# Reshaping a nanobody against a Streptomyces MCpol domain

Our target is an MCpol domain-containing protein from Streptomyces, possibly just one domain of it. The site is a mostly helical surface where glutamates sit beside hydrophobic side chains, bordered by loops and strands.

Here is the target: MPFAIIDGDDIGNKVESFILANDVANFIESSRRINFELEGLATRMKELPGVSLVHAGGDSLLIEMEDEAVGLVVEVVNMEQKPGSLTFSAGIGSTLRRSFMALRMAKSSGKCRVVRFEEERE

And here is our starting binder, a nanobody of 118 residues: ELQLVESGGGLVQAGGSLTVSCAASGFTFSDYAMGWSRQAPGKERELVAWINRRGLTWYEDTVKGRFTISRDNAKNTLYLQMNSLKPEDTAMYYCARGGKYNGGFEYWGQGTQVTVSG

A model of the two together, with the target as the first chain:
């Protein structure tokens, strides 16, 4: 069963900018919105057929999915993207390690995207 | 040769019902998850319904409760029953084959137009 690691983009940087500007109101509002979006994403992932939530912690989710559900997961992650607000990077692979390597590629390639670790096939 | 042929579209009044179909050939239909996507003018194509090989389904929020996806593996046919249609459902509807492995959705048909008049 393939894995996906889904990680929120630039979350620390967003709240730090409000701290450095002494902007308590926007810090609180931004933090509440970020938490709401992350919890919402976890709930949506758990509801997808053939998908199991393995772990939710901090800014990230680890899910396990049947092969036939990979396309559905990719579409749902893309539908949750909110450019200019909160976006997600994700890595998909046949193993946890490959999923992490794909996530690093998504982050280094501009974020706000899903990358699949590709082996020879298909 | 792989083919997906959509049919059953047409003009329907708001509140009405319509069933669109997708005839599949050139591959083992029962080995694939399938879906329906739609594209309205000026908008991106979006997946609205999905069904796996075992009959588990998923629906996009705006169609949940109104649309029913089903498959007949003996006839190599995918269906979308659309009830309580709204003008917002007006779009070209496409049959989508899910990737067997890490693939995305694949589209081989011309689509079938559904137009909902208010």
């Amino acid at each position: 069963m393939p894995f996906a690691i889904i990680d929120g983009d630039d979350i620390g940087n967003k709240v730090e900018s409000f701290i450095l500007a002494n902007d308590v109101a926007n810090f609180i509002e931004s933090s509440r919105r970020i938490n709401f979006e992350l919890e919402g994403l976890a709930t949506r992932m758990k509801e997808l057929p053939g998908v199991s939530l393995v772990h939710a912690g901090g800014d990230s989710l680890l899910i396990e999915m049947e092969d036939e559900a990979v396309g559905l997961v990719v579409e749902v992650v893309n539908m949750e993207q909110k450019p200019g607000s909160l976006t997600f990077s994700a890595g998909i692979g046949s193993t946890l390690r490959r999923s992490f390597m794909a996530l690093r590629m998504a982050k280094s390639s501009g974020k706000c995207r899903v990358v699949r670790f590709e082996e020879e096939r298909e | 040769e792989l083919q997906l042929v959509e049919s059953g579209g047409g003009l329907v009044q708001a509140g009405g019902s319509l069933t669109v179909s997708c005839a599949a050939s050139g591959f083992t239909f029962s080995d694939y998850a399938m879906g329906w996507s739609r594209q309205a003018p000026g908008k991106e194509r979006e997946l609205v319904a999905w069904i796996n090989r075992r009959g588990l389904t998923w629906y996009e929020d705006t169609v949940k409760g109104r649309f029913t996806i089903s498959r007949d593996n003996a006839k190599n046919t995918l269906y979308l029953q659309m009830n309580s249609l709204k003008p917002e459902d007006t779009a070209m509807y496409y049959c989508a084959r899910g990737g067997k492995y890490n693939g995305g959705f694949e589209y081989w048909g011309q689509g079938t137009q559904v137009t909902v008049s208010g």

Numbering is sequential along each chain and follows no antibody scheme. Every structure and outcome here comes from a structural model, so treat it as plausible but untested.

At the outset, the binder's CDR2 loop does most of the touching, with arginines at target E66 and E68 and tryptophans at target P49 and L72.

## L56D/N102E

We begin with L56D/N102E. Binder L56, in CDR2, rests on target P49, while N102, in CDR3, grazes target V70 and R116.

This design is a far poorer predicted binder, with no reliable pose, so the start remains the current lead. Added negative charge may suit this acidic site badly, though we cannot single out either mutation.

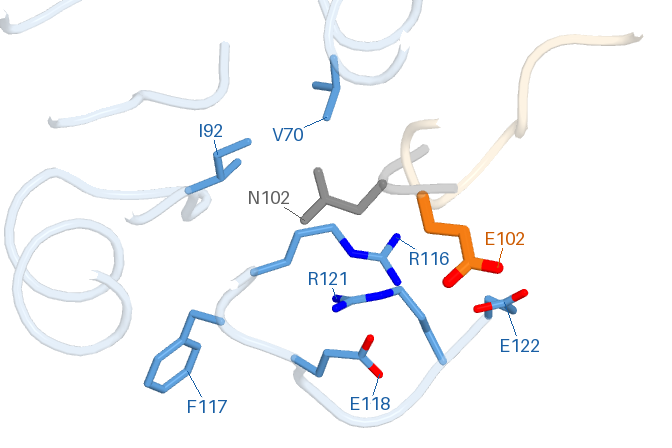
N102E laid onto the earlier pose, with the old side chain gray, the new one orange, and target residues including V70, R116 and F117 blue. The close-ups each come from a single predicted structure, whose polar contacts are dashed; only those that persist from model to model count as bonds in the text.

## R54P/L56V

Both mutations fall in CDR2, where R54 forms salt bridges with target E66 and E68, and L56 meets target P49.

The modelled interaction gets much weaker, and we drop the pair. No dependable pose emerges. Proline removes the charge and constrains the backbone, a plausible cause, but valine may contribute.

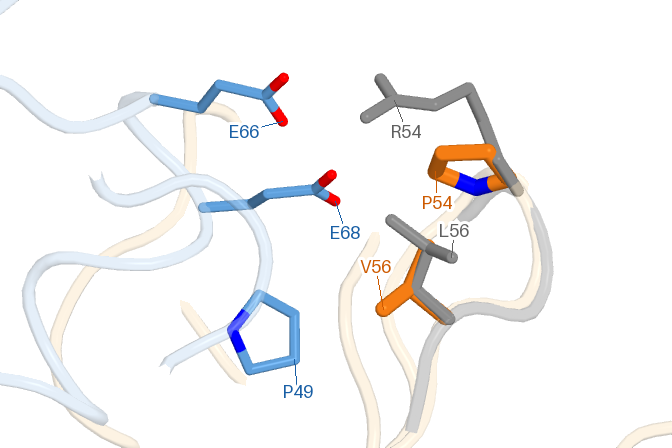
R54P/L56V laid onto the earlier pose, beside target P49, E66 and E68.

## G98Q

Now we give a side chain to G98, a CDR3 glycine with no consistent target contact.

G98Q is predicted to be very harmful, and the current lead stands. The binder cannot be placed with confidence, perhaps because glutamine lacks room among its present neighbours.

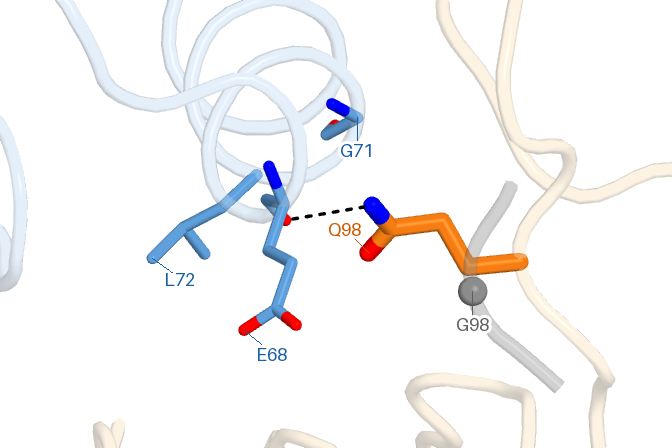
G98Q near target E68, G71 and L72.

## G98Q/F105N

Take the same glutamine and also replace F105, the CDR3 ring lying against target G71 and E75.

This is a better predicted binder and becomes the current lead. Q98 brushes target D67 and E68, and N105 lightly touches G71 and E75. Only F105N separates this design from the last, so a smaller residue at 105 may let glutamine fit. We cannot say what F105N would do alone.

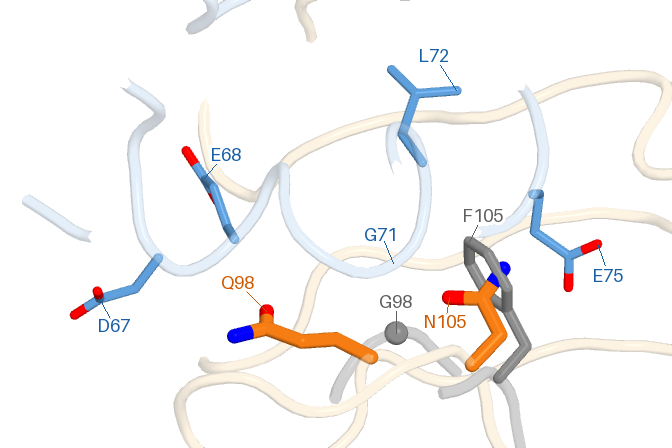
G98Q/F105N with target D67, E68, G71 and E75.

## Y101K

Staying in CDR3, we put lysine in place of Y101, which leans on target E120.

The mutation is expected to enhance affinity, and we carry it forward. K101 makes no persistent contact, so contacts do not explain the gain. Longer-range attraction to the acidic surface is one possibility.

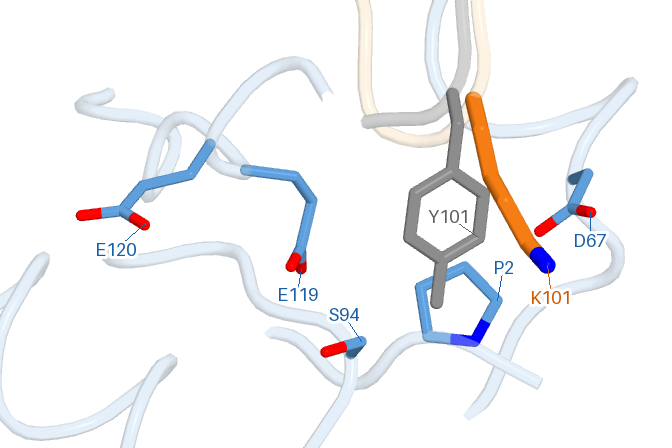
Y101K with target D67, E119 and E120.

## N52H

Back in CDR2, N52 sits against target E68 and hydrogen-bonds to it. What happens with histidine?

We get a much poorer predicted binder and keep asparagine. There is no trustworthy pose to inspect, but the ring may be too bulky for this spot.

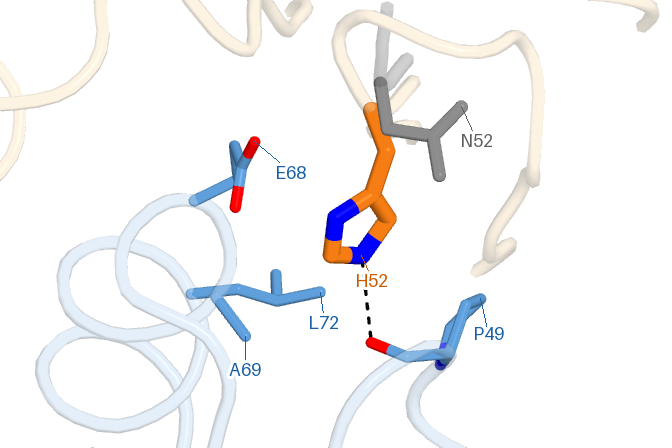
N52H among target P49, E68, A69 and L72.

## G104W

Next, tryptophan replaces G104, a CDR3 residue that just reaches target G71 and V74.

This is expected to reduce affinity sharply, so glycine stays. The binder finds no convincing placement. Tryptophan may crowd the helix, or the loop may need glycine's flexibility.

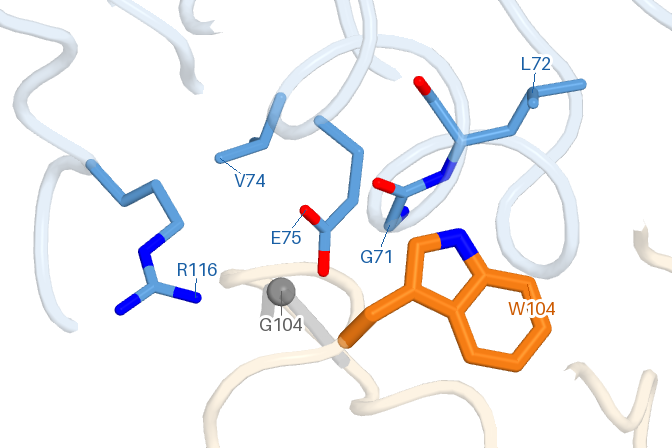
G104W laid onto the earlier pose, near target G71, V74 and E75.

## L56S

Here binder L56, which lies on target P49, becomes a small, polar serine.

The mutation is predicted to be harmless but no real help, and the current lead is unchanged. Serine still meets P49, suggesting that leucine's bulk is dispensable. Elsewhere, binder N52 loses its hydrogen bond to target E68, and binder W58 leaves P49.

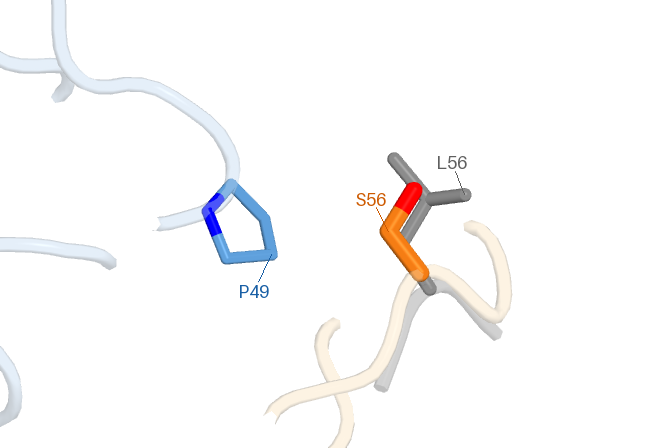
L56S beside target P49.

## W58Y

W58, in CDR2, spreads across target L48, P49, L72, V76 and M79. We try tyrosine.

The modelled interaction gets weaker, so we retain tryptophan. Tyrosine adds a hydrogen bond to target R44 and keeps most of the patch, but no longer reaches M79. Broad hydrophobic coverage seems to matter more than the new bond.

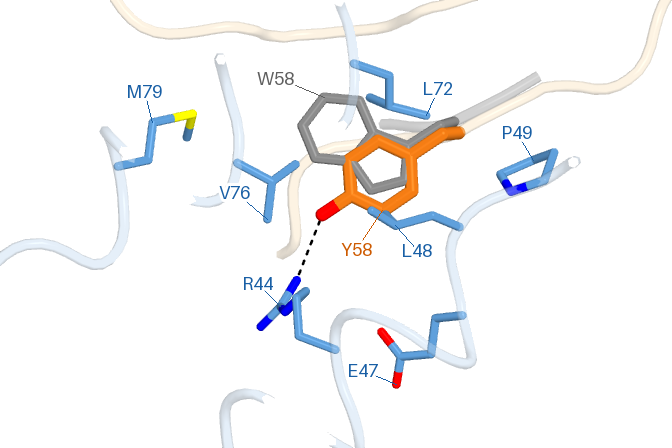
W58Y with target R44, L48, P49, L72, V76 and M79.

## N105L

In the current lead, binder N105 rests on target G71. We exchange it for leucine, similar in size but nonpolar.

N105L is predicted to be helpful and joins the current lead. Leucine contacts both G71 and E75, and binder N102 gains a backbone hydrogen bond with target R116. A glycine leaves a helix surface exposed, and leucine probably covers it better.

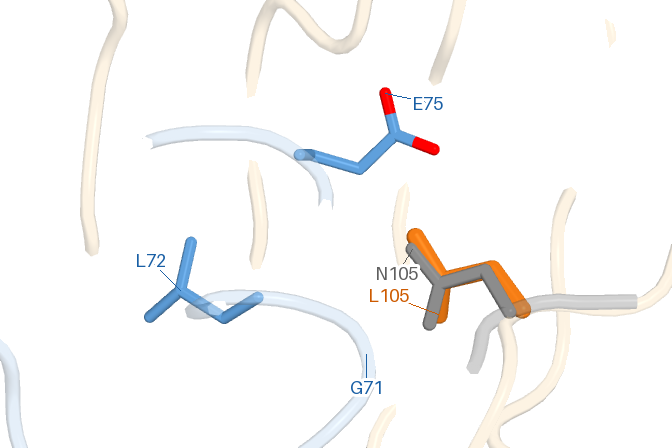
N105L against target G71, L72 and E75.

## Q98N/N102P

Both positions are in CDR3. Q98 now touches target E68 and hydrogen-bonds to the backbone of G71, while N102 has its bond with target R116 and touches E119.

Together the mutations give a far poorer predicted binder, and neither is kept. N98 holds the G71 bond but loses E68, and P102 only skims R116. Binder L105 gains a backbone hydrogen bond with target E75, while binder W58 loses target M79. The shorter amide, the rigid proline, or both could be responsible.

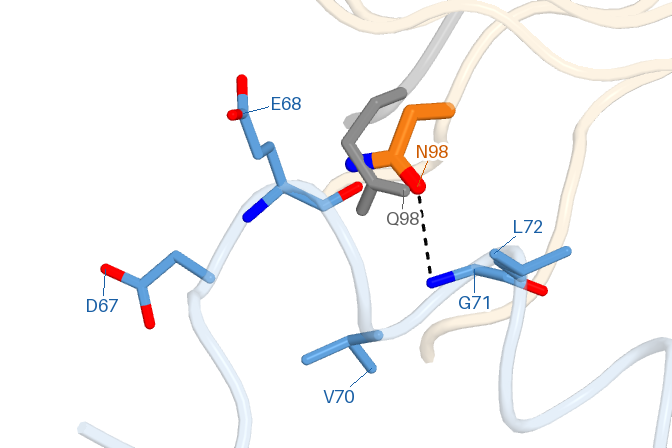
Q98N with target D67, E68, V70 and G71.

## L56S

Binder L56 still lies on target P49, and we try serine with L105 now present.

The modelled interaction gets stronger, making this the current lead. S56 keeps the P49 contact, and binder framework residue E60 reaches target M79, although binder N102 loses its bond with target R116. The same mutation was neutral alongside N105, so its value appears to depend on context, perhaps through a small change in how the binder sits.

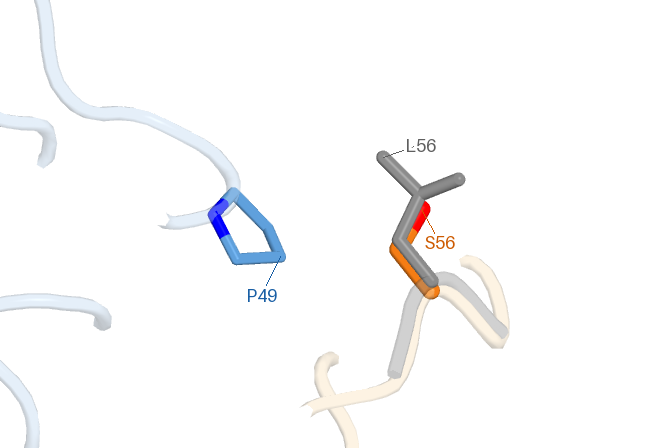
L56S next to target P49.

## N52L

Binder N52 lies against target E68, and this design makes it leucine.

The change is predicted to be strongly harmful, and we leave it behind. L52 touches target P49 and E68, and its neighbours rearrange. Binder W50 trades target P49 and A69 for a hydrogen bond to the E68 backbone. Binder R53 and W58 gain packing, but R54 loses its salt bridge to E68. Taken with histidine, this suggests that position 52 needs a compact, polar residue.

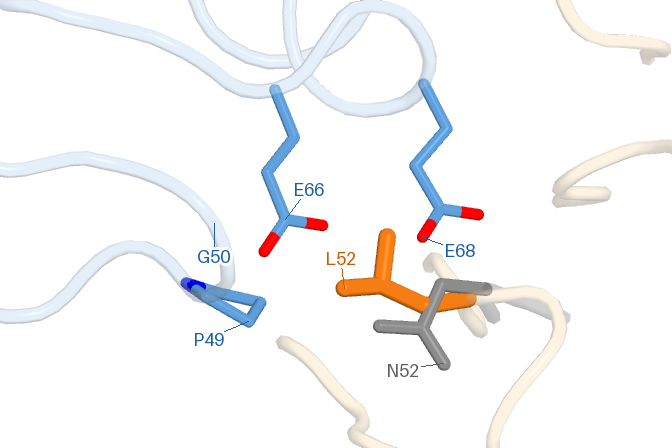
N52L with target P49, E66 and E68.

## L105Y

Now tyrosine replaces binder L105, which covers target G71 and E75.

Predicted affinity falls steeply, so leucine stays. Tyrosine keeps both contacts and hydrogen-bonds to the backbone of target L72. However, binder Q98 loses its bond to G71, and binder L47 and W50 lose target L72 and A69, respectively. As with phenylalanine, an aromatic ring here seems to sit badly with Q98.

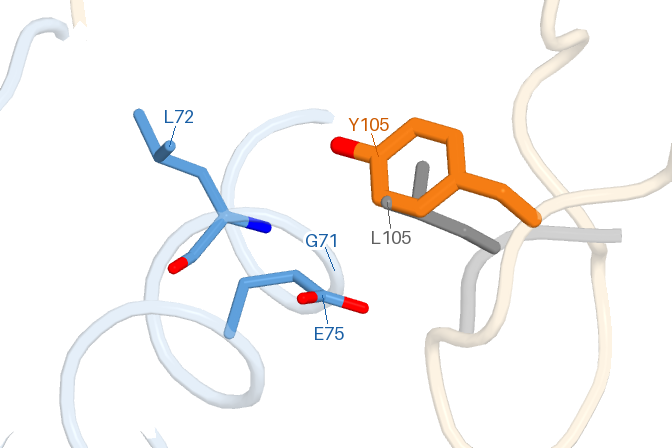
L105Y against target G71, L72 and E75.

## W50Y/R53K

In CDR2, W50 contacts target P49, A69 and L72, while R53 holds target E68 through a salt bridge and a backbone hydrogen bond. Each mutation stays within its chemical family.

The pair is expected to reduce affinity and is set aside. The pose shifts, with Y50 meeting target G71 and L72 and bonding to the L72 backbone, while K53 scarcely reaches E68. Contacts elsewhere reshuffle too. The looser hold on E68 may matter, but neither mutation is tested alone.

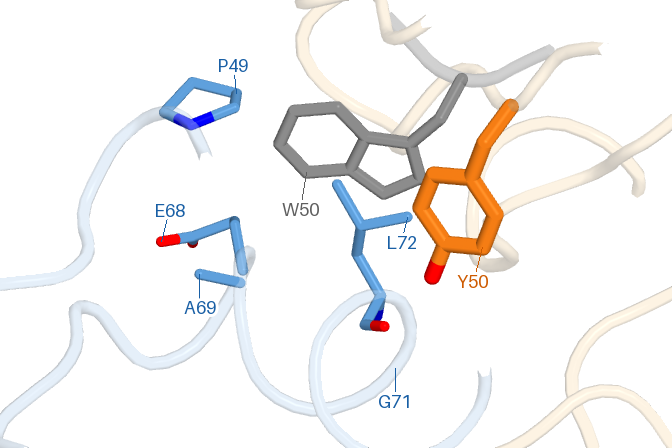
W50Y among target P49, A69, G71 and L72.

## W58Y/Q98S

Binder W58 covers target L48, L72, V76 and M79, and binder Q98 touches target E68 and bonds to the G71 backbone. Both become smaller here.

The modelled interaction gets far weaker, and the current lead holds. With no reliable pose, we have no new contacts to read. W58Y was already unfavorable in an earlier background, and serine may add to the cost by falling short of the helix.

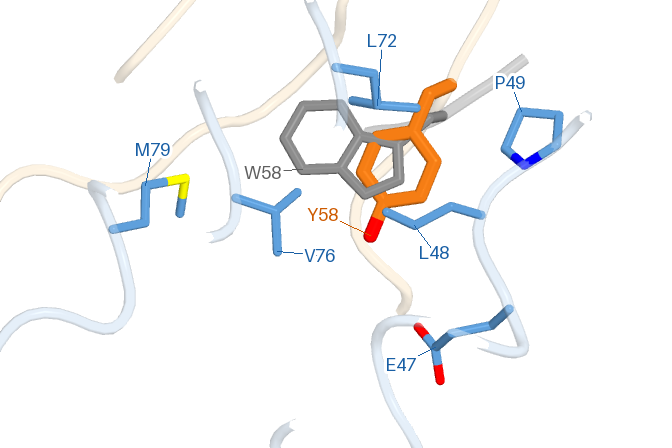
W58Y with target L48, L72, V76 and M79.

## G98Q/F105L/Y101K/L56S

The best design of the series carries these four mutations and is a far better predicted binder than the start, with a confidently modelled interface.

Here is its sequence: ELQLVESGGGLVQAGGSLTVSCAASGFTFSDYAMGWSRQAPGKERELVAWINRRGSTWYEDTVKGRFTISRDNAKNTLYLQMNSLKPEDTAMYYCARQGKKNGGLEYWGQGTQVTVSG

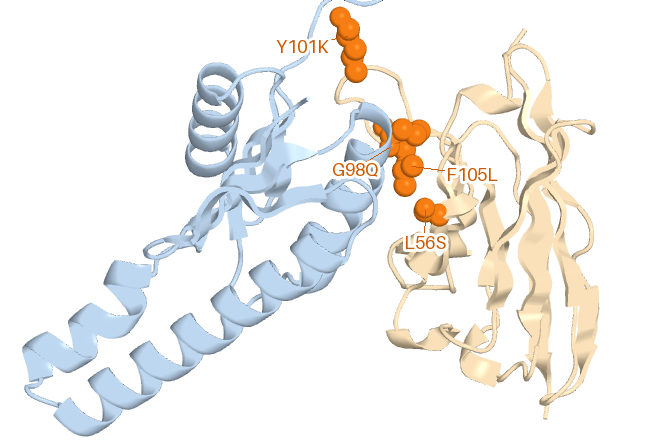
The whole final complex, with the target pale blue, the binder pale orange, and side chains that differ from the start as orange spheres.

## What this target wants

The predictions favor a binder that meets both the acidic and the hydrophobic parts of the site. For target E66 and E68, that means arginines at binder positions 53 and 54, beside a compact, polar N52. For the patch around target L72, it means broad tryptophan rings at 50 and 58, supported by framework L47. A small serine serves at 56, where its benefit appears alongside L105.

In CDR3, the predictions favor glutamine at 98, reaching the helix backbone, paired with a nonpolar, nonaromatic leucine at 105. They also prefer lysine at 101 and glycine at 104, while the retained N102 bonds to the backbone of target F117.

They argue against a ring at 105 alongside Q98, a bulky residue at 104, histidine or leucine at 52, and a smaller ring at 58. Added acids and loop prolines also look risky, although we see them only in paired mutations. And an extra hydrogen bond does not ensure better predicted binding when existing packing is lost.